User: The target is a PB1 domain-containing protein from Rotaria: MVLFDLMMLSLLEVKSKFGAEFRRFELDRKNPIKFDDFHKLIEDLHGLQNIAFHITYLDKDGELLSINNDTIIEHMLRVYSGLLRIFVQRKGKEIVCQLDRETD
The starting design is a 92-residue minibinder: PPSRRLSGGYLSRAHRDLPLAGKRIFEDRERRLGPPSPEVEAAMFAFFLALFEEFKRFRDSLPNPVSPEGQAALAAKARELAARYAAFVRSQ

Computed backbone of the complex, before any changes:
């Protein structure tokens, strides 16, 4: 049916993996999320407050590419029509401790 | 509590689940009764679009739609609206 298909064409379905944890959500192609908001969304979804992490996606060629700016997000929203798989990996404890300490 | 800013770009899974339910309800009627007349089709689409606008207003009313509570509320609202759509379609 055309109406329902058109409504769903405005969405990108995303499956996010952090270790054994999976979360699913949708992104609006018509109102592209900014990277800083996307990073906060992933932080909230996986409970990664005060933890340094990086985000990759699996591209059409099977390579893992970093999601680290607005341009990459706009590219993802433009070119992917099915389920987008992203992977969230912790960078390390020392990065979080170094940046969040108010030690002077 | 401090508000959490939610980008307009983030949408819950319910934003997909509701149109999917609408599609299934429409297709089920089509399978049982054949294609609707243009007038019935227009009524079924107009009714669904109004329900989807209600859904969007509901999402905008939530303080934190990303939270587990917000996601549960969105899922419950989508189920309610799908049930209302099914009832409307049965009446057509």
């Amino acid at each position: 049916m055309v109406l329902f298909d058109l409504m769903m064409l405005s969405l990108l379905e995303v499956k996010s993996k952090f270790g054994a944890e999976f979360r699913r959500f949708e992104l609006d192609r018509k109102n592209p999320i900014k990277f800083d908001d996307f990073h906060k969304l992933i932080e909230d979804l996986h409970g990664l407050q005060n933890i340094a992490f990086h985000i990759t996606y699996l591209d059409k060629d099977g390579e893992l590419l970093s999601i680290n700016n607005d341009t990459i997000i706009e590219h993802m929203l433009r070119v992917y029509s099915g389920l987008l798989r992203i992977f969230v990996q912790r960078k390390g404890k020392e990065i979080v401790c170094q940046l969040d300490r108010e030690t002077d | 509590p401090p508000s959490r800013r939610l980008s307009g770009g983030y949408l819950s899974r319910a934003h997909r689940d509701l149109p999917l339910a609408g599609k299934r309800i429409f297709e089920d009627r089509e399978r049982r009764l054949g294609p609707p007349s243009p007038e019935v089709e227009a009524a079924m689409f107009a009714f669904f679009l109004a329900l989807f606008e209600e859904f969007k207003r509901f999402r905008d009313s939530l303080p934190n739609p990303v939270s587990p509570e917000g996601q549960a509320a969105l899922a419950a609202k989508a189920r309610e609206l799908a049930a209302r759509y099914a009832a409307f379609v049965r009446s057509q």
How does it sit on the target?

Expert: The structures and binding changes described here are all predictions, not measurements. The binder's helices 2 and 3, with Y85 from helix 4, gather around the target's helical L3, F4, M7 and M8. Nearer the binder's N-terminus, G9 and L11 form backbone hydrogen bonds with the target's D28 and E26, along a strand. Binder R16 and K23 form salt bridges with target E13 and D5, respectively.

User: Does the F48Y+L49W variant show enhanced affinity over the starting design?

Expert: No, predicted affinity is greatly diminished. In helix 3, F48 packs against the target's F4 and M7, and L49 against its L3. The variant has no reliable pose. An added hydroxyl or a bulky indole could disturb this hydrophobic patch, but their effects cannot be separated.

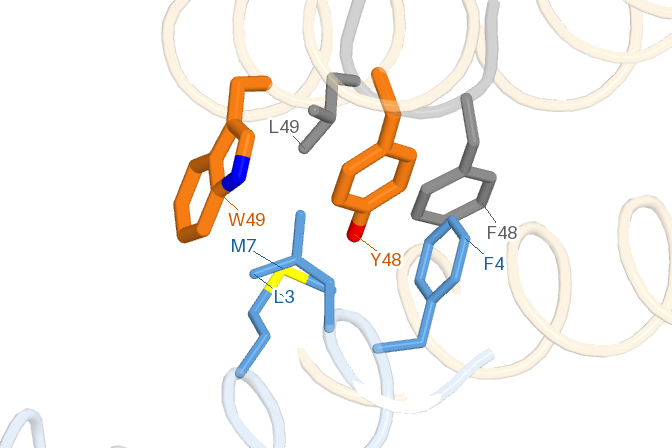
F48Y+L49W near target L3, F4 and M7, with old side chains in gray, new ones in orange and target residues in blue. Throughout, dashed lines are the polar contacts of just the one model drawn; the text follows the consensus of the predictions, so the two can differ.

User: Is G9Y bad news for binding?

Expert: Yes, predicted binding suffers. G9, in helix 1, hydrogen-bonds to the backbone of target D28, whereas the tyrosine rests on target I33. Binder L11 picks up target L41 but loses its backbone bond to target E26, and binder Y10 leaves the target's F25 and L41. The large ring seems to shift the segment along the strand.

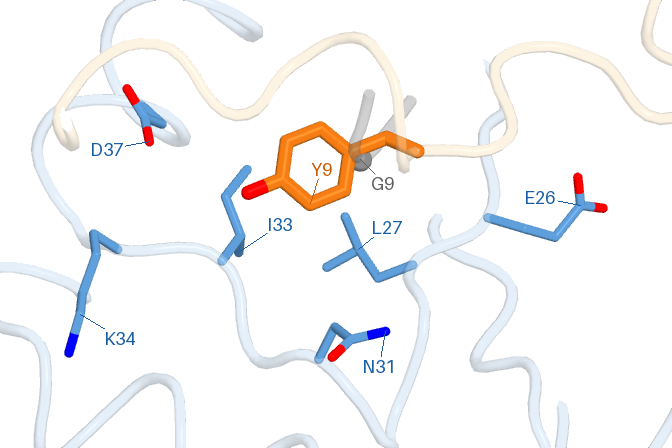
G9Y near target E26, L27, N31 and I33, with the old binder laid onto the new pose.

User: How would G9Y+P19N change the binder's engagement with the target?

Expert: It weakens predicted engagement. Y9 lies against target I33 and L41, and the backbone bonds to target D28 and E26 pass from binder positions 9 and 11 to 8 and 10, suggesting a slipped register. Y10 again loses target F25 and L41. In helix 2, N19 trades proline's contact with target M7 for F4 and M8, including a hydrogen bond to the F4 backbone, but the pair still trails the starting design.

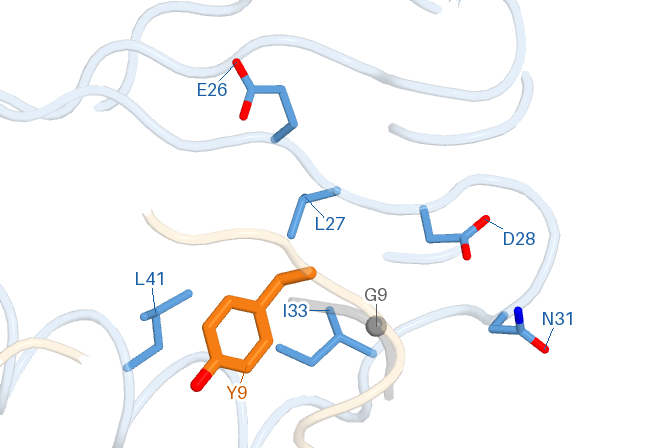
G9Y near target E26, D28, I33 and L41.

User: Verdict on V66L?

Expert: Neutral, by prediction. This binder loop position touches the target's L41 and D44 with either side chain, so the extra carbon appears to fit without adding anything useful.

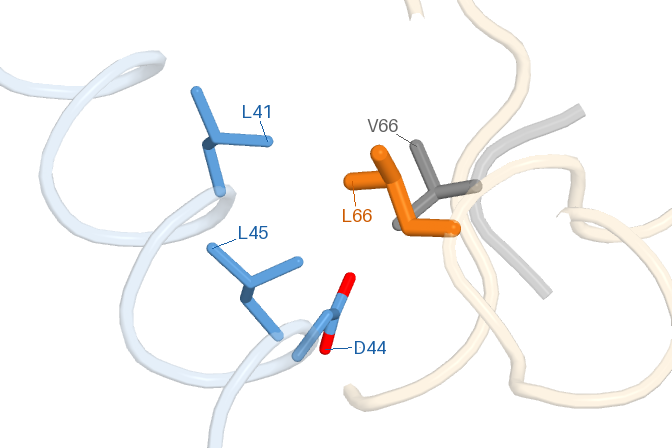
V66L beside target L41, D44 and L45.

User: Does Y10K show enhanced affinity over the starting design?

Expert: No, modelled affinity drops sharply. The binder's loop residue Y10 lies against target F25 and L41, and with lysine there is no dependable pose. A flexible, charged chain is probably a poor substitute for a ring on those hydrophobic residues.

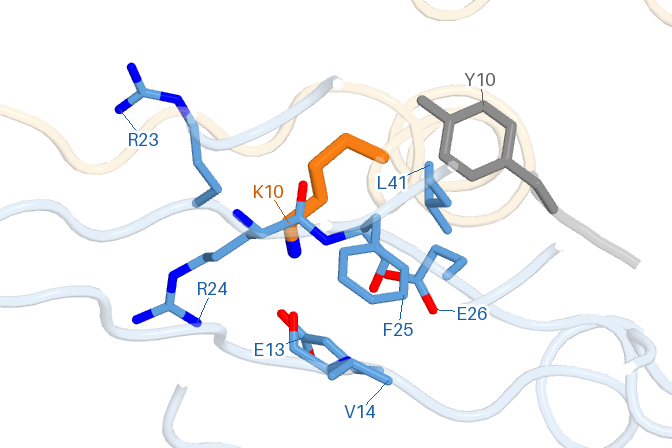
Y10K near target R24, F25, E26 and L41, with the variant laid onto the earlier design's pose.

User: Is P1N+G8A bad news for binding?

Expert: No, it is good news: predicted binding rises, and this variant becomes the current lead. The contacts don't explain why. Position 1, at the binder's tip, has no consistent target contact with either residue, and position 8 only grazes target D28 and N31 before and after. Alanine may steady helix 1, since it favors helices more than glycine does, but neither mutation can be credited alone.

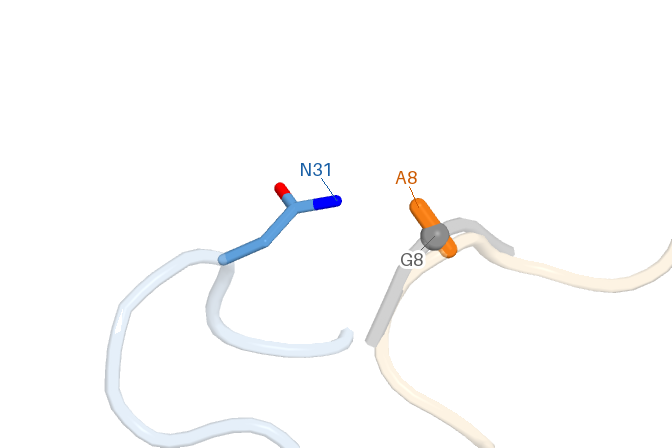
G8A beside target N31.

User: How would E41R+F45V change engagement?

Expert: It is predicted to weaken engagement relative to the current lead. Both positions are in helix 3. F45 packs against target L3 and F4, while the smaller valine reaches only L3. Binder E41 has no lasting target contact, and arginine just brushes target M1. Either the lost ring or the reversed charge could be responsible.

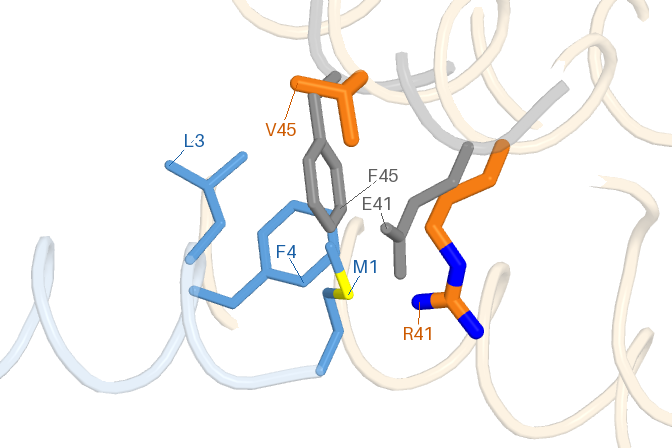
E41R+F45V near target M1, L3 and F4.

User: Verdict on P19D+F52L?

Expert: Strongly detrimental in the prediction. In the current lead, P19 touches target M7 and M8, but aspartate keeps only M7. Position 52, in helix 3, stays on target M7 as leucine. Binder R16 loses its salt bridge to target E26, while binder R13 gains one to target E13. A charge beside the methionines is a plausible cost, as is the smaller side chain at 52.

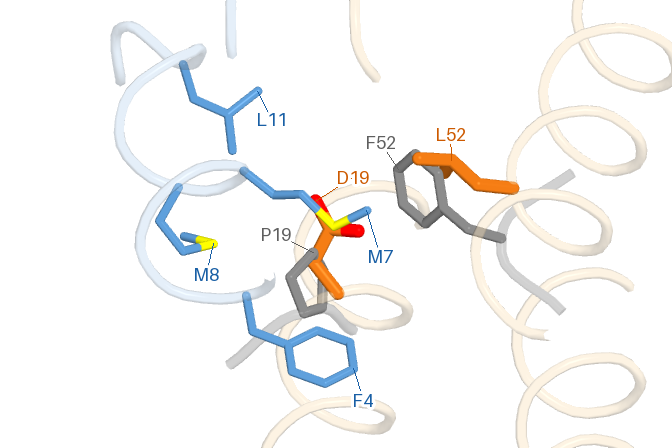
P19D+F52L near target F4, M7, M8 and L11.

User: Does S12Y+L49W show enhanced affinity over the current lead?

Expert: No, computed affinity is much diminished, and no convincing pose emerges. The binder's loop residue S12 only skims target E26, while L49 sits against target L3 and M7. Both variants containing L49W fare very poorly, which suggests tryptophan is too large there, though each carries a second mutation.

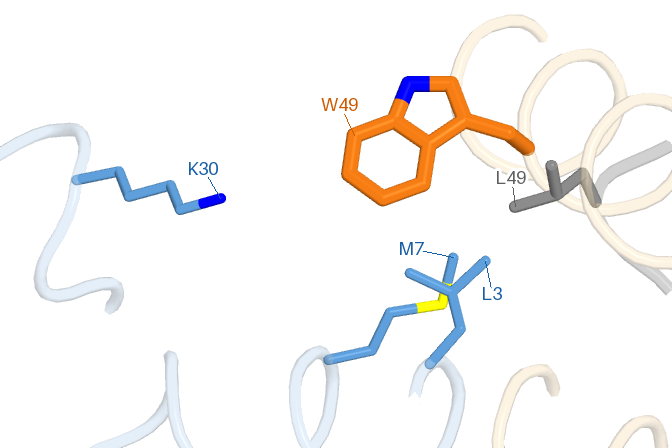
L49W near target L3, M7 and K30.

User: Is R13I+L20E bad news for binding?

Expert: Yes, predicted binding suffers badly. In helix 2, R13 lies against target R24, whereas isoleucine contacts target F25. Position 20 still meets target M8, but now with a carboxylate in place of a hydrophobic group. Binder Y10 also loses target F25, and binder R16 stops packing against target L11 and E26. Either mutation could be driving this.

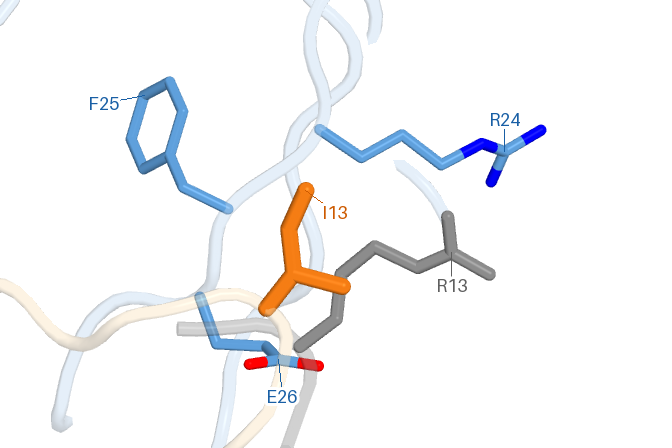
R13I near target R24, F25 and E26.

User: How would L20E alone change engagement?

Expert: It greatly weakens modelled engagement. Leucine covers target M8, and with glutamate the binder finds no credible pose. Pressing a charge against methionine likely costs hydration with no compensating partner. This mutation could account for the previous result by itself, leaving the effect of R13I unknown.

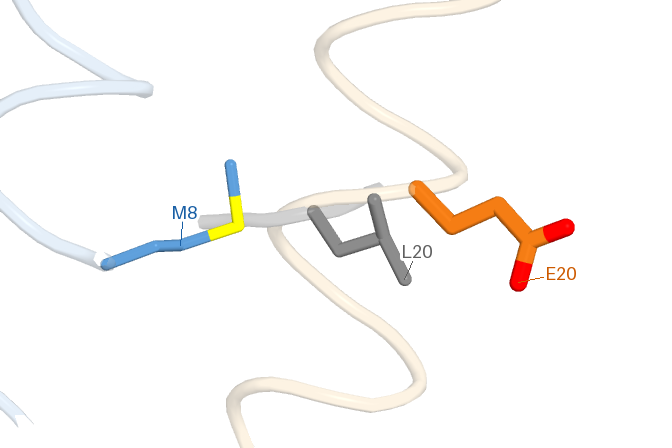
L20E beside target M8, with the variant laid onto the earlier design's pose.

User: Verdict on F26Y?

Expert: Predicted to be neutral, so the current lead stays. Either ring at this helix 2 position contacts target M1 and F4. The aromatic packing is preserved, and the hydroxyl apparently finds room.

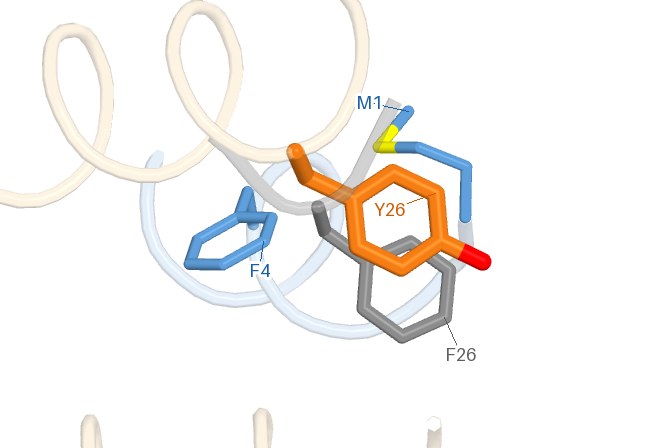
F26Y beside target M1 and F4.

User: Does R16L+E27Y show enhanced affinity over the current lead?

Expert: No, expected affinity is far lower, with no trustworthy pose. In helix 2, R16 lies across target M8, L11 and E26 and forms salt bridges with target E13 and E26, which leucine cannot do. Binder E27 hardly reaches target M1. Losing the arginine is the likelier cause, although it is not tested separately.

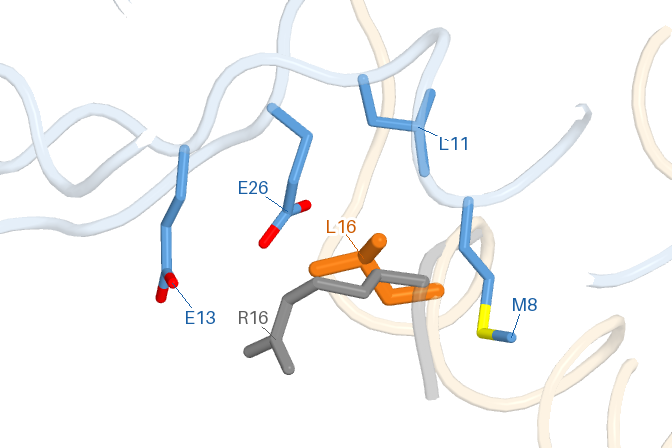
R16L near target M8, L11, E13 and E26.

User: Is E41R on its own bad news for binding?

Expert: Yes, predicted binding suffers severely, and the pose becomes uncertain. Binder E41 holds no steady target contact, so the contacts offer no explanation. An effect on the binder's own structure or charge balance is possible. It also means the earlier decline with E41R+F45V cannot be pinned on F45V.

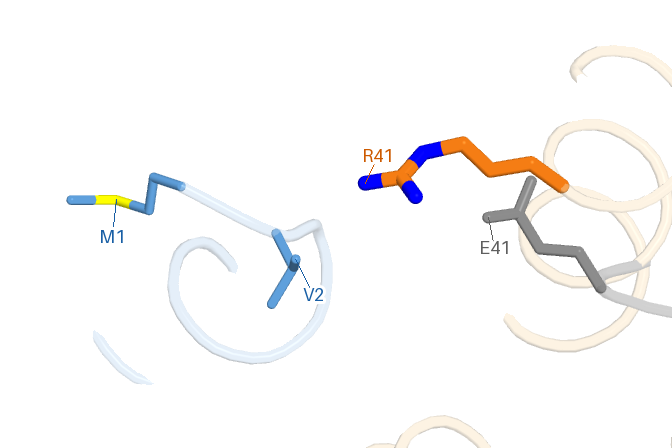
E41R near target M1 and V2.

User: How would L20M+E41D change engagement?

Expert: It weakens computed engagement. Methionine keeps leucine's contact with target M8, and aspartate, like glutamate, makes no regular target contact. Both mutations preserve the general chemistry, so side-chain shape or helix stability may matter, but the contacts do not show which mutation is costly.

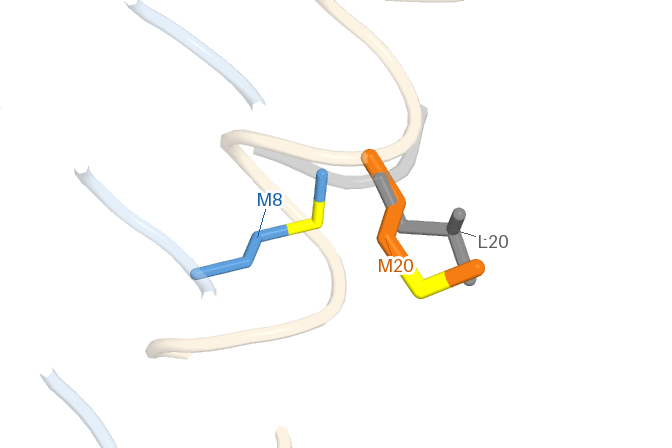
L20M beside target M8.

User: Verdict on P19I?

Expert: Strongly beneficial in the prediction, making this the current lead. Proline touches target M7 and M8, and isoleucine keeps both while also reaching target F4. Binder R13 gains salt bridges to target E13 and E26 as well. The larger hydrophobic side chain probably fills the patch better, and removing proline may relax helix 2. The variants with asparagine or aspartate here lose ground, though both carry another mutation.

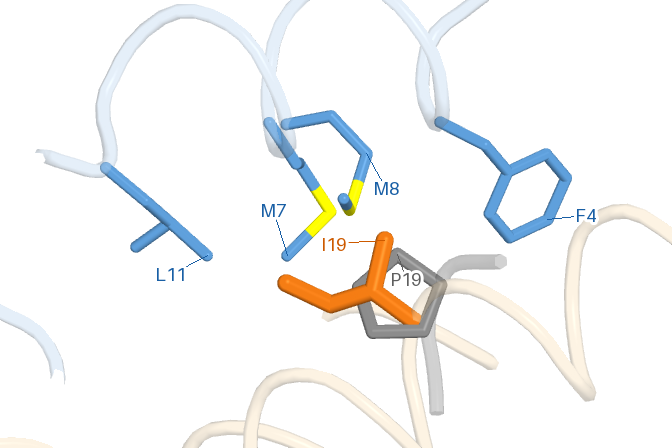
P19I near target F4, M7, M8 and L11.

User: Which design is best overall?

Expert: The one carrying P1N+G8A+P19I, which has a confidently modelled interface and is predicted to bind far better than the starting design.
Its sequence is: NPSRRLSAGYLSRAHRDLILAGKRIFEDRERRLGPPSPEVEAAMFAFFLALFEEFKRFRDSLPNPVSPEGQAALAAKARELAARYAAFVRSQ

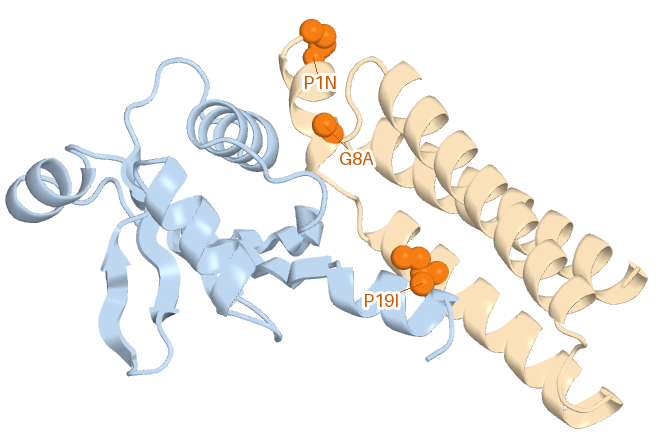
The final complex, with the target in pale blue, the binder in pale orange and the side chains that differ from the start as orange spheres.

User: What does this target want from a binder?

Expert: The predictions favor close hydrophobic cover of the target's L3, F4, M7 and M8. On the binder, that means isoleucine at 19 and leucine at 20, supported by F45, F48, L49, F52 and Y85, with either phenylalanine or tyrosine at 26. Valine and leucine serve about equally at 66.

Along the target's strand, they favor glycine at binder position 9, the backbone bonds to target E26 and D28, and Y10's ring against target F25 and L41. Positive side chains meet the nearby acids, with binder R13 pairing with target E13 and E26, R16 with E13, and K23 with D5. Binder N1 and A8 are favored as a pair.

The binder mutations that the predictions argue against most directly are tyrosine at 9, lysine at 10, glutamate at 20 and arginine at 41, even though that last position lacks a steady target contact. Tryptophan at 49, aspartate at 19 and the loss of R16 also look unfavorable, but that evidence comes only from paired mutations.